Researcher: The binder lays two helices across a patch of helices, strands and loops on ribonuclease P protein component 4 from Thermoplasmata.

The target sequence is MSKRKISKKMIQIITQKRIRTLFSLAESKVKQKDITLANRYIIHARNLSMKNVSPIPHDLKHKYCKYCYSYLYPQLTCRIRINHGRIIKQCFHCKKITRIPLK

The starting binder is SEEELEELMKRLEEAMKELEELQKAEEKGDEGTYDAAWDVLDRIYRIRREYRKAKKREKKKKQ

Modelled complex:
């Protein structure tokens, strides 16, 4: 059996902490309008999540495009519309639309 | 509790209204709306997640 089986829970804990750190860095960079670096942090977080089979926390999933994984920054990298209890997001990079119900 | 769910929904509706006003300001060319829109959108998702957690807790109690 691989080391991964024995310490899978510890790998998940460490990976989750690293993912949150990468998202915090991405947030800092997007607020400085450095979209390129923010996207690189998201790519690193996704690669780490896949490598360690540790999913990105649900509370962070809205911060990037689920199709192309670009960092989502309203009015700059995506367009946000609100339509009767739904959030409509369109990613400028891949042009795909995500519809989010409030309930 | 249902009171918790109602309060969270009210906060969510208020944040949605804030985002709509920021979108209107952006369309008029107002500077600085990007950071505010990002912050409000993030808050909307956090409130929505709290609402869904509270809803799951109420469903679990009925089981």
């Amino acid at each position: 059996m691989s080391k991964r089986k024995i310490s899978k829970k510890m790998i998940q804990i460490i990976t989750q902490k690293r993912i949150r750190t990468l998202f915090s860095l991405a947030e800092s960079k997007v607020k400085q309008k450095d979209i390129t670096l923010a996207n690189r942090y998201i790519i690193h977080a996704r690669n780490l999540s896949m490598k360690n089979v540790s999913p990105i926390p649900h509370d962070l999933k809205h911060k990037y495009c689920k199709y192309c994984y670009s960092y989502l920054y309203p009015q700059l990298t995506c367009r946000i519309r609100i339509n009767h209890g739904r959030i409509i997001k369109q990613c400028f990079h891949c042009k795909k639309i995500t519809r989010i119900p409030l309930k | 509790s249902e009171e918790e769910l109602e309060e969270l929904m009210k906060r969510l509706e208020e944040a949605m209204k804030e985002l709509e006003e920021l979108q209107k300001a952006e369309e008029k060319g107002d500077e600085g709306t990007y950071d505010a829109a990002w912050d409000v959108l993030d808050r909307i998702y956090r409130i929505r997640r709290e609402y869904r957690k509270a809803k799951k807790r109420e469903k679990k109690k009925k089981q």

How is each mutant judged?

Modeller: Against the working design, the best so far. All structures and outcomes are computed, with no laboratory measurement behind them.

Researcher: Binder Gln23, in the first helix, only grazes target Gln75, Ile80, Arg81 and Ile82. Is Q23N expected to enhance or reduce affinity?

Modeller: To enhance it, so Q23N enters the working design. Asn23 hydrogen-bonds to the target's Ile80 backbone and to Arg81, also packing against the latter. The shorter amide probably sits at a better distance from this strand.

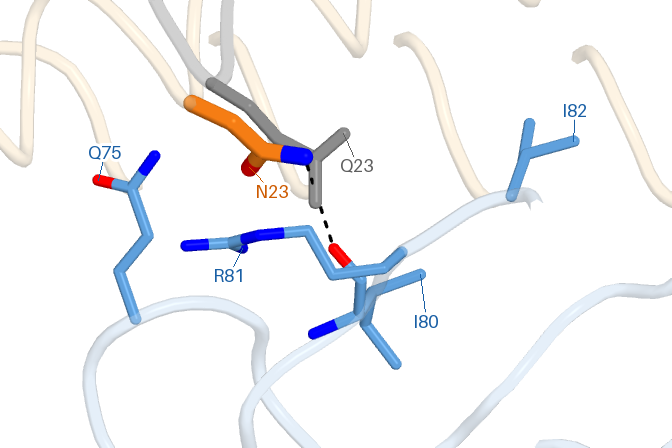
Q23N beside Gln75, Ile80, Arg81 and Ile82, with the old side chain gray, the new one orange and target residues blue. Here and below, any dashes link polar atoms that lie close in one sampled model; the discussion ignores those that don't recur across predictions.

Researcher: N23E+W38V replaces that asparagine and the second helix's Trp38, which lies against target Glu27, Lys31, Tyr71, Tyr73 and Pro74. Would dropping it mean missing a better binder?

Modeller: No, predicted binding declines. Glu23 merely packs on target Ile80, and Val38 reaches only Tyr73 and Pro74. Either loss could be responsible.

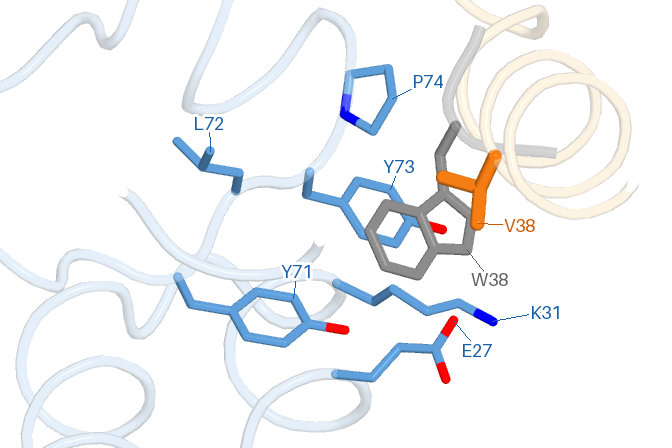
W38V with target Glu27, Lys31, Tyr71, Tyr73 and Pro74.

Researcher: In the second helix, Tyr34 rests on target Lys33, Tyr73 and Gln75, while Arg48 hydrogen-bonds to the target's Pro101 backbone and touches Leu102. Does Y34N+R48E favour or disfavour the complex?

Modeller: It is predicted to disfavour it strongly. Asn34 keeps target Tyr73 and bonds to the Pro74 backbone, but Glu48 hardly reaches Leu102. A carboxylate cannot donate to a backbone carbonyl, though the lost ring may matter too.

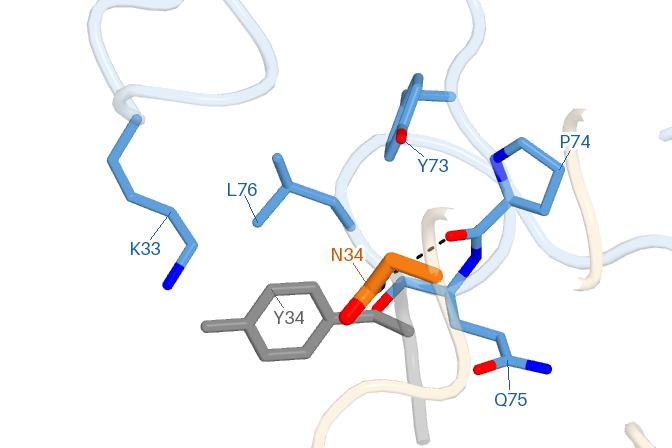
Y34N with target Lys33, Tyr73, Pro74 and Gln75.

Researcher: Binder Glu26 touches target Gln75, and binder Tyr51 lies against target Lys103. Does E26D+Y51R reduce binding?

Modeller: Yes, in the prediction. Asp26 keeps its contact and Arg51 bonds to the target's Leu102 backbone, but binder Arg52 loses its hydrogen bond to Lys103. That may contribute, though neither substitution is isolated.

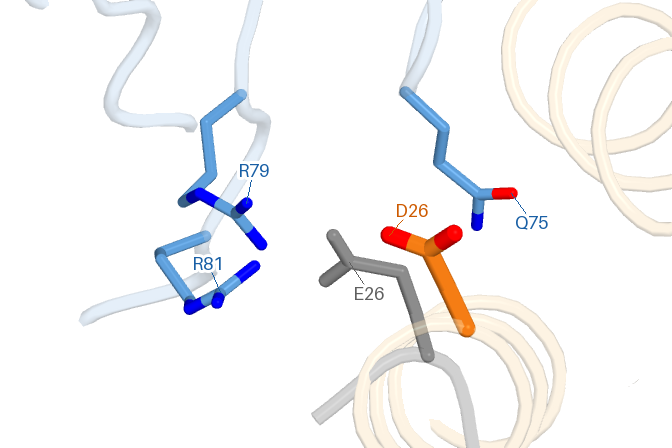
E26D with target Gln75, Arg79 and Arg81.

Researcher: Arg52 packs on that terminal Lys103 and bonds to its backbone. Should R52Q raise or lower affinity?

Modeller: It is expected to lower it. Gln52 scarcely touches the lysine, suggesting that arginine's reach, and perhaps its charge, suits the target's tail.

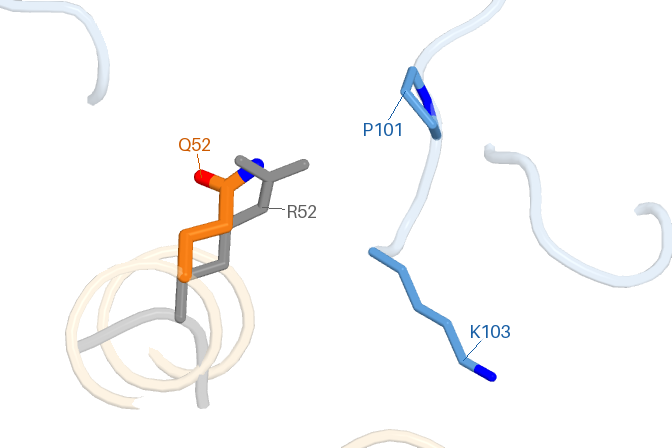
R52Q with target Pro101 and Lys103.

Researcher: Binder Asp35 pairs with target Lys33 and hydrogen-bonds to Tyr73, while binder Ala37 touches Gln75. Would skipping D35E+A37Y cost us a better binder?

Modeller: No, modelled binding weakens. Glu35 pairs with target Lys31 instead, and Tyr37 packs on Pro74 and Ile80. Binder Asn23 and Glu27 lose contacts with target Arg81, so the added bulk may shift the pose.

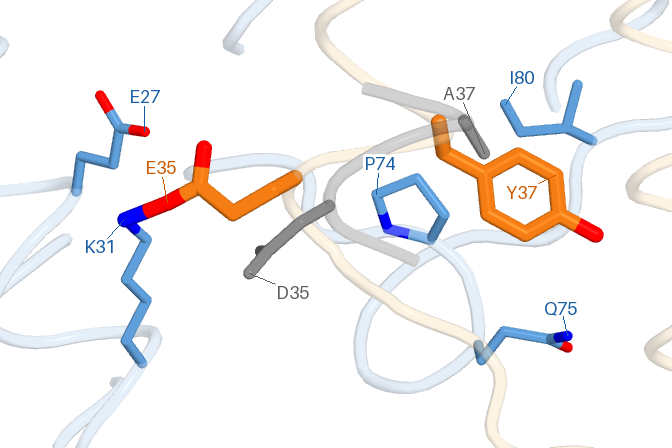
D35E+A37Y near target Lys31, Pro74, Gln75 and Ile80, with the old binder laid onto the new pose.

Researcher: Leu12, in the first helix, packs against target Leu102. Is complex formation helped or hindered by L12V?

Modeller: Hindered, by the prediction. Val12 makes no lasting target contact and is probably too short for this hydrophobic pairing.

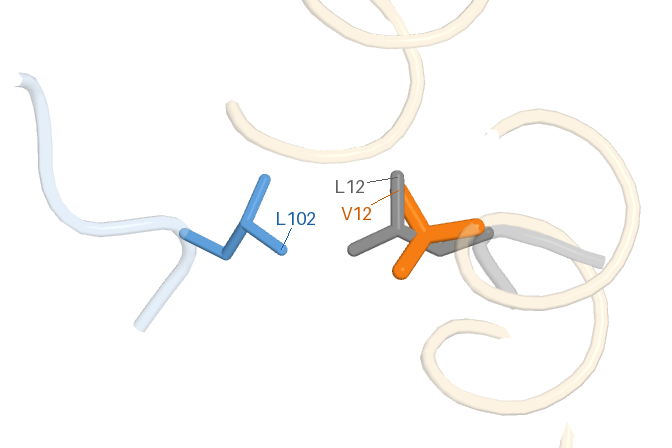
L12V with target Leu102.

Researcher: Binder Arg48 holds the target's Pro101 backbone and Leu102. Does R48K weaken binding?

Modeller: Yes, computed binding falls. Lys48 keeps both contacts, but binder Tyr51 loses its packing on target Lys103, and Arg52 its hydrogen bond there. Arginine may position the tail better for its neighbours.

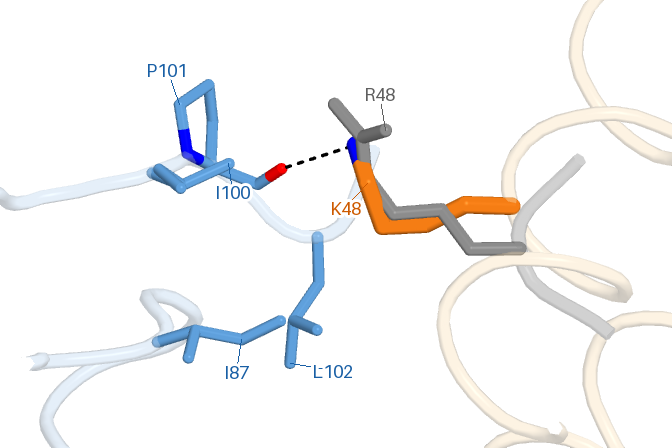
R48K with target Ile87, Ile100, Pro101 and Leu102.

Researcher: Met16, in the first helix, touches target Ile82 and Leu102. Is M16Q expected to enhance or reduce affinity?

Modeller: To enhance it, and M16Q is carried forward. Gln16 keeps only Ile82, while binder Glu26 gains a salt bridge to target Arg81. That bridge also appears in weaker mutants, so the contacts don't really explain the gain.

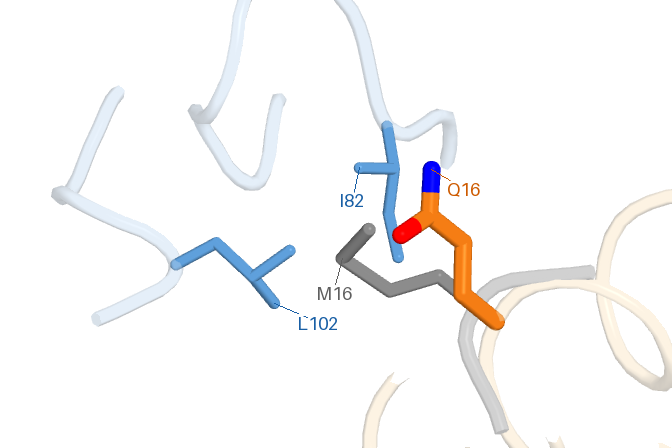
M16Q with target Ile82 and Leu102.

Researcher: Binder Trp38 now covers target Glu27, Lys31, Tyr73 and Pro74. If I drop W38M, do I miss a better binder?

Modeller: No, predicted binding is about the same, and tryptophan stays. Met38 packs on target Lys63, Tyr73 and Pro74, so a long, flexible hydrophobic chain apparently can stand in for the ring.

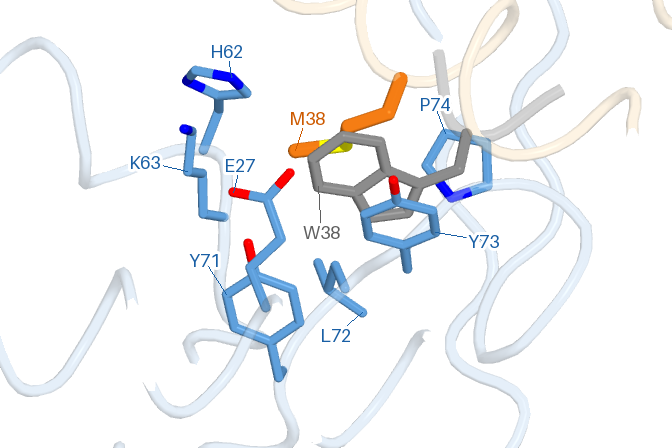
W38M with target Glu27, Lys63, Tyr73 and Pro74.

Researcher: In the second helix, Ile44 brushes target Ile82, Ile87 and Leu102. Tyr45 packs on target His62, Ile87 and Ile100 and hydrogen-bonds to Lys89. Does I44L+Y45F favour or disfavour the complex?

Modeller: It is predicted to favour it, and both join the working design. Leu44 still only brushes its neighbours, and Phe45 keeps the packing without the hydrogen bond. Binder Glu13 gains a salt bridge to target Lys103. This largely hydrophobic patch may prefer a plain ring, but the credit cannot be divided.

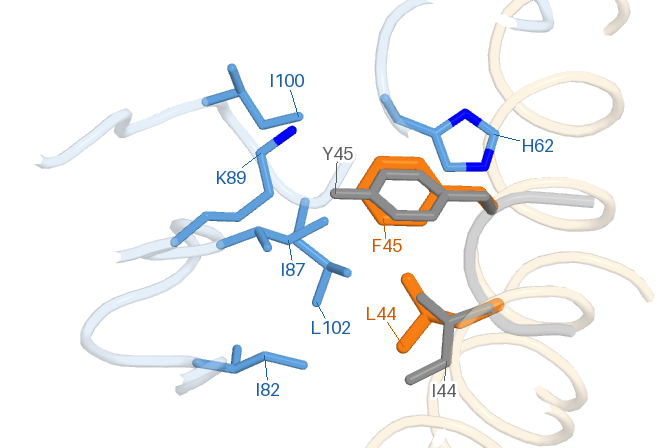
I44L+Y45F with target His62, Ile82, Ile87, Lys89, Ile100 and Leu102.

Researcher: Binder Glu26 now touches target Gln75 and pairs with Arg81. Does E26A reduce binding?

Modeller: Yes, as modelled. Ala26 keeps Gln75, but the salt bridge goes, as does binder Asn23's hold on Arg81. The glutamate may steady that arginine for both.

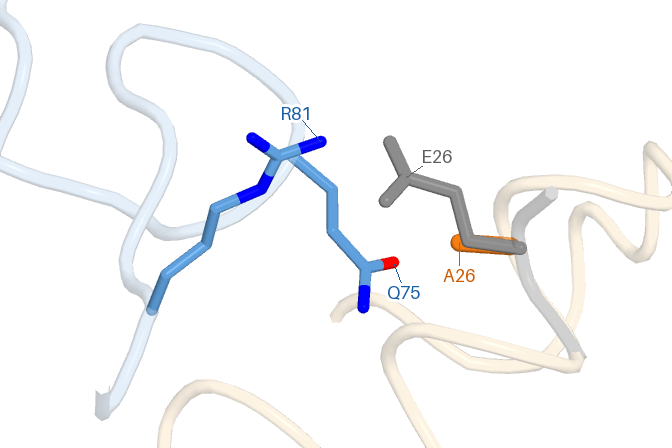
E26A with target Gln75 and Arg81.

Researcher: Binder Asn23 bonds to the target's Ile80 backbone and Arg81. Should N23M raise or lower affinity?

Modeller: It is expected to lower it. Met23 packs on target Gln75 instead, and binder Glu26 loses its salt bridge. Methionine presumably cannot replace the amide's hydrogen bonds.

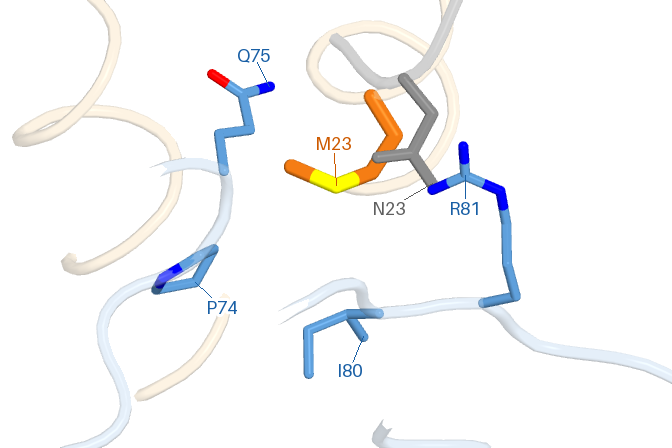
N23M with target Gln75, Ile80 and Arg81.

Researcher: Binder Ala37 sits against target Pro74 and Gln75. Would leaving out A37S overlook a better binder?

Modeller: No, computed binding hardly changes, so alanine stays. Ser37 touches Pro74 and hydrogen-bonds to Gln75, perhaps gaining no more than it gives up with water.

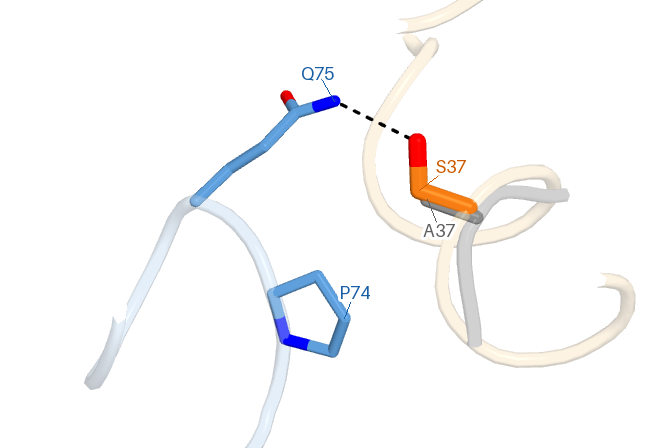
A37S with target Pro74 and Gln75.

Researcher: N23E, this time alone, replaces the amide bonded to target Ile80 and Arg81. Is the complex favoured or disfavoured?

Modeller: Disfavoured, in the prediction. Glu23 forms a salt bridge with Arg81, but the backbone bond and binder Glu26's bridge both disappear. The new charge seems to compete for an arginine that already has partners.

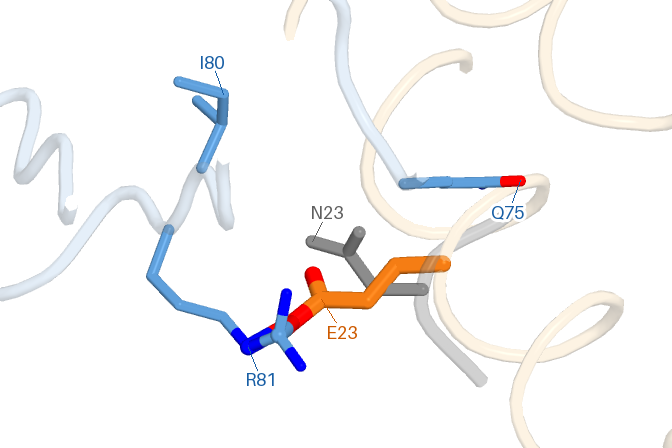
N23E with target Gln75, Ile80 and Arg81.

Researcher: Asp42, midway along the second helix, forms a salt bridge with target Lys63. Does D42L reduce binding?

Modeller: Yes, the predicted loss is large. Leu42 makes only glancing contact, probably leaving the lysine's charge without a partner at the interface.

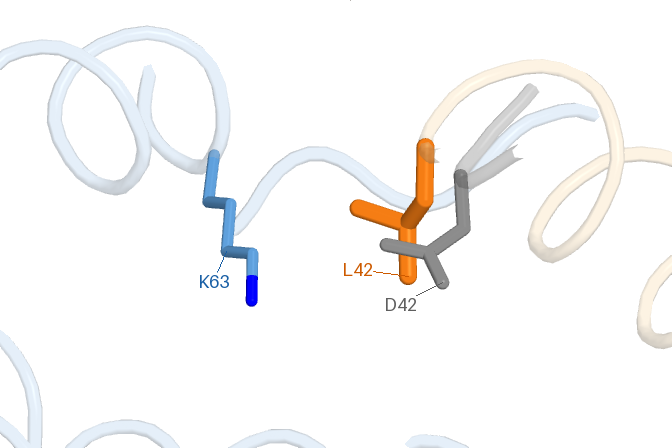
D42L with target Lys63.

Researcher: E26A+Y34F changes the glutamate touching target Gln75 and Arg81, and the tyrosine lying on target Lys33, Tyr73, Gln75 and Leu76. Is it expected to enhance or reduce affinity?

Modeller: To reduce it. Ala26 again lacks the salt bridge, while Phe34 keeps everything but Leu76. E26A alone is already unfavourable, so the hydroxyl's importance remains unclear.

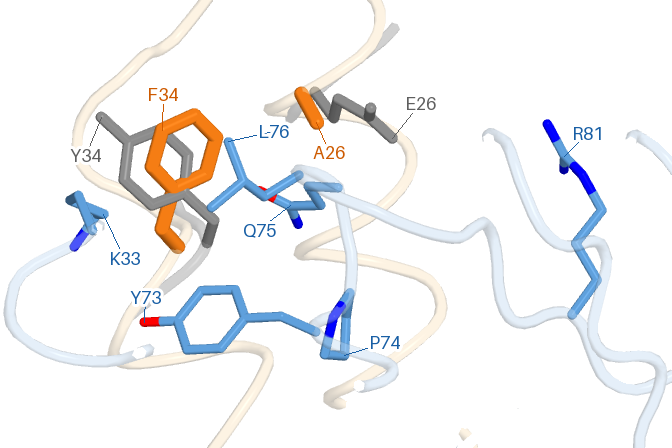
E26A+Y34F with target Lys33, Tyr73, Gln75, Leu76 and Arg81.

Researcher: Leu41, in the second helix, packs on target Pro74 and Ile80. Would dropping L41M mean missing a better binder?

Modeller: No, predicted binding is similar, and leucine stays. Met41 keeps both contacts, suggesting that either hydrophobic chain fits.

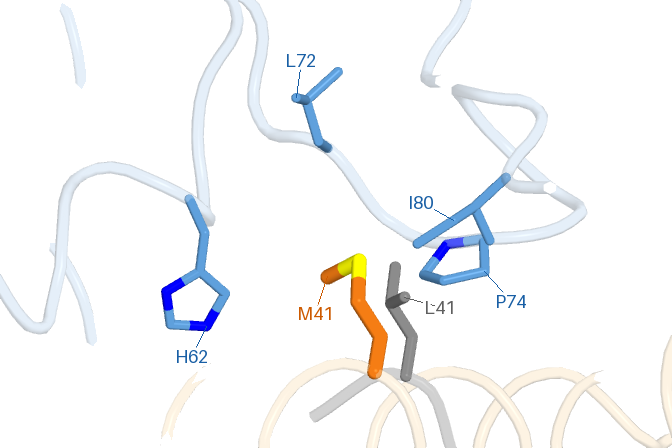
L41M with target His62, Leu72, Pro74 and Ile80.

Researcher: Which design comes out best overall?

Modeller: The one carrying M16Q+Q23N+I44L+Y45F, predicted to bind far better than the start, with a confidently modelled interface.

Its sequence is SEEELEELMKRLEEAQKELEELNKAEEKGDEGTYDAAWDVLDRLFRIRREYRKAKKREKKKKQ

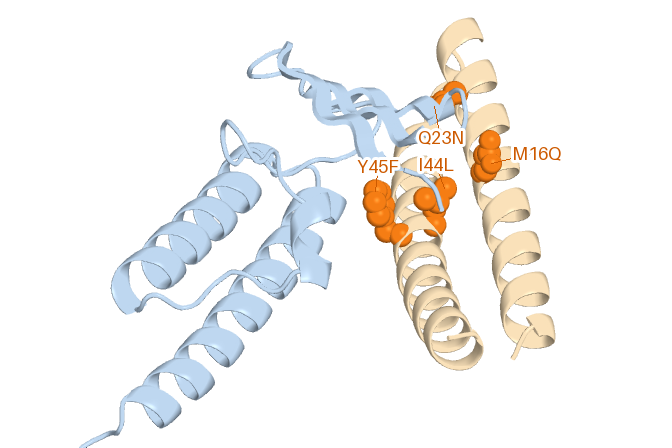
The final complex, with the target pale blue, the binder pale orange and side chains that differ from the start as orange spheres.

Researcher: What does this target want from a binder?

Modeller: The predictions favour acidic partners for its exposed positive charges, above all binder Asp42 for target Lys63, and also Glu26 for Arg81. They favour a short amide, Asn23, against the strand at target Ile80. At the target's tail, they favour binder Arg48 and Arg52 bonding to the backbone, with Leu12 reaching Leu102.

Hydrophobic packing fills the middle, with binder Trp38 and Leu41 on target Pro74, where methionine is tolerated at either position, and Phe45 on His62, Ile87 and Ile100. The Leu44 and Phe45 pair is favoured, as is Gln16, for less clear reasons. Alanine or serine suits position 37.

The predictions argue against removing the acids at 26 and 42, shortening Leu12, putting longer side chains at 23, or exchanging the tail-binding arginines, even for lysine at 48. A new salt bridge or hydrogen bond does not by itself promise a gain, especially when it displaces a neighbour's.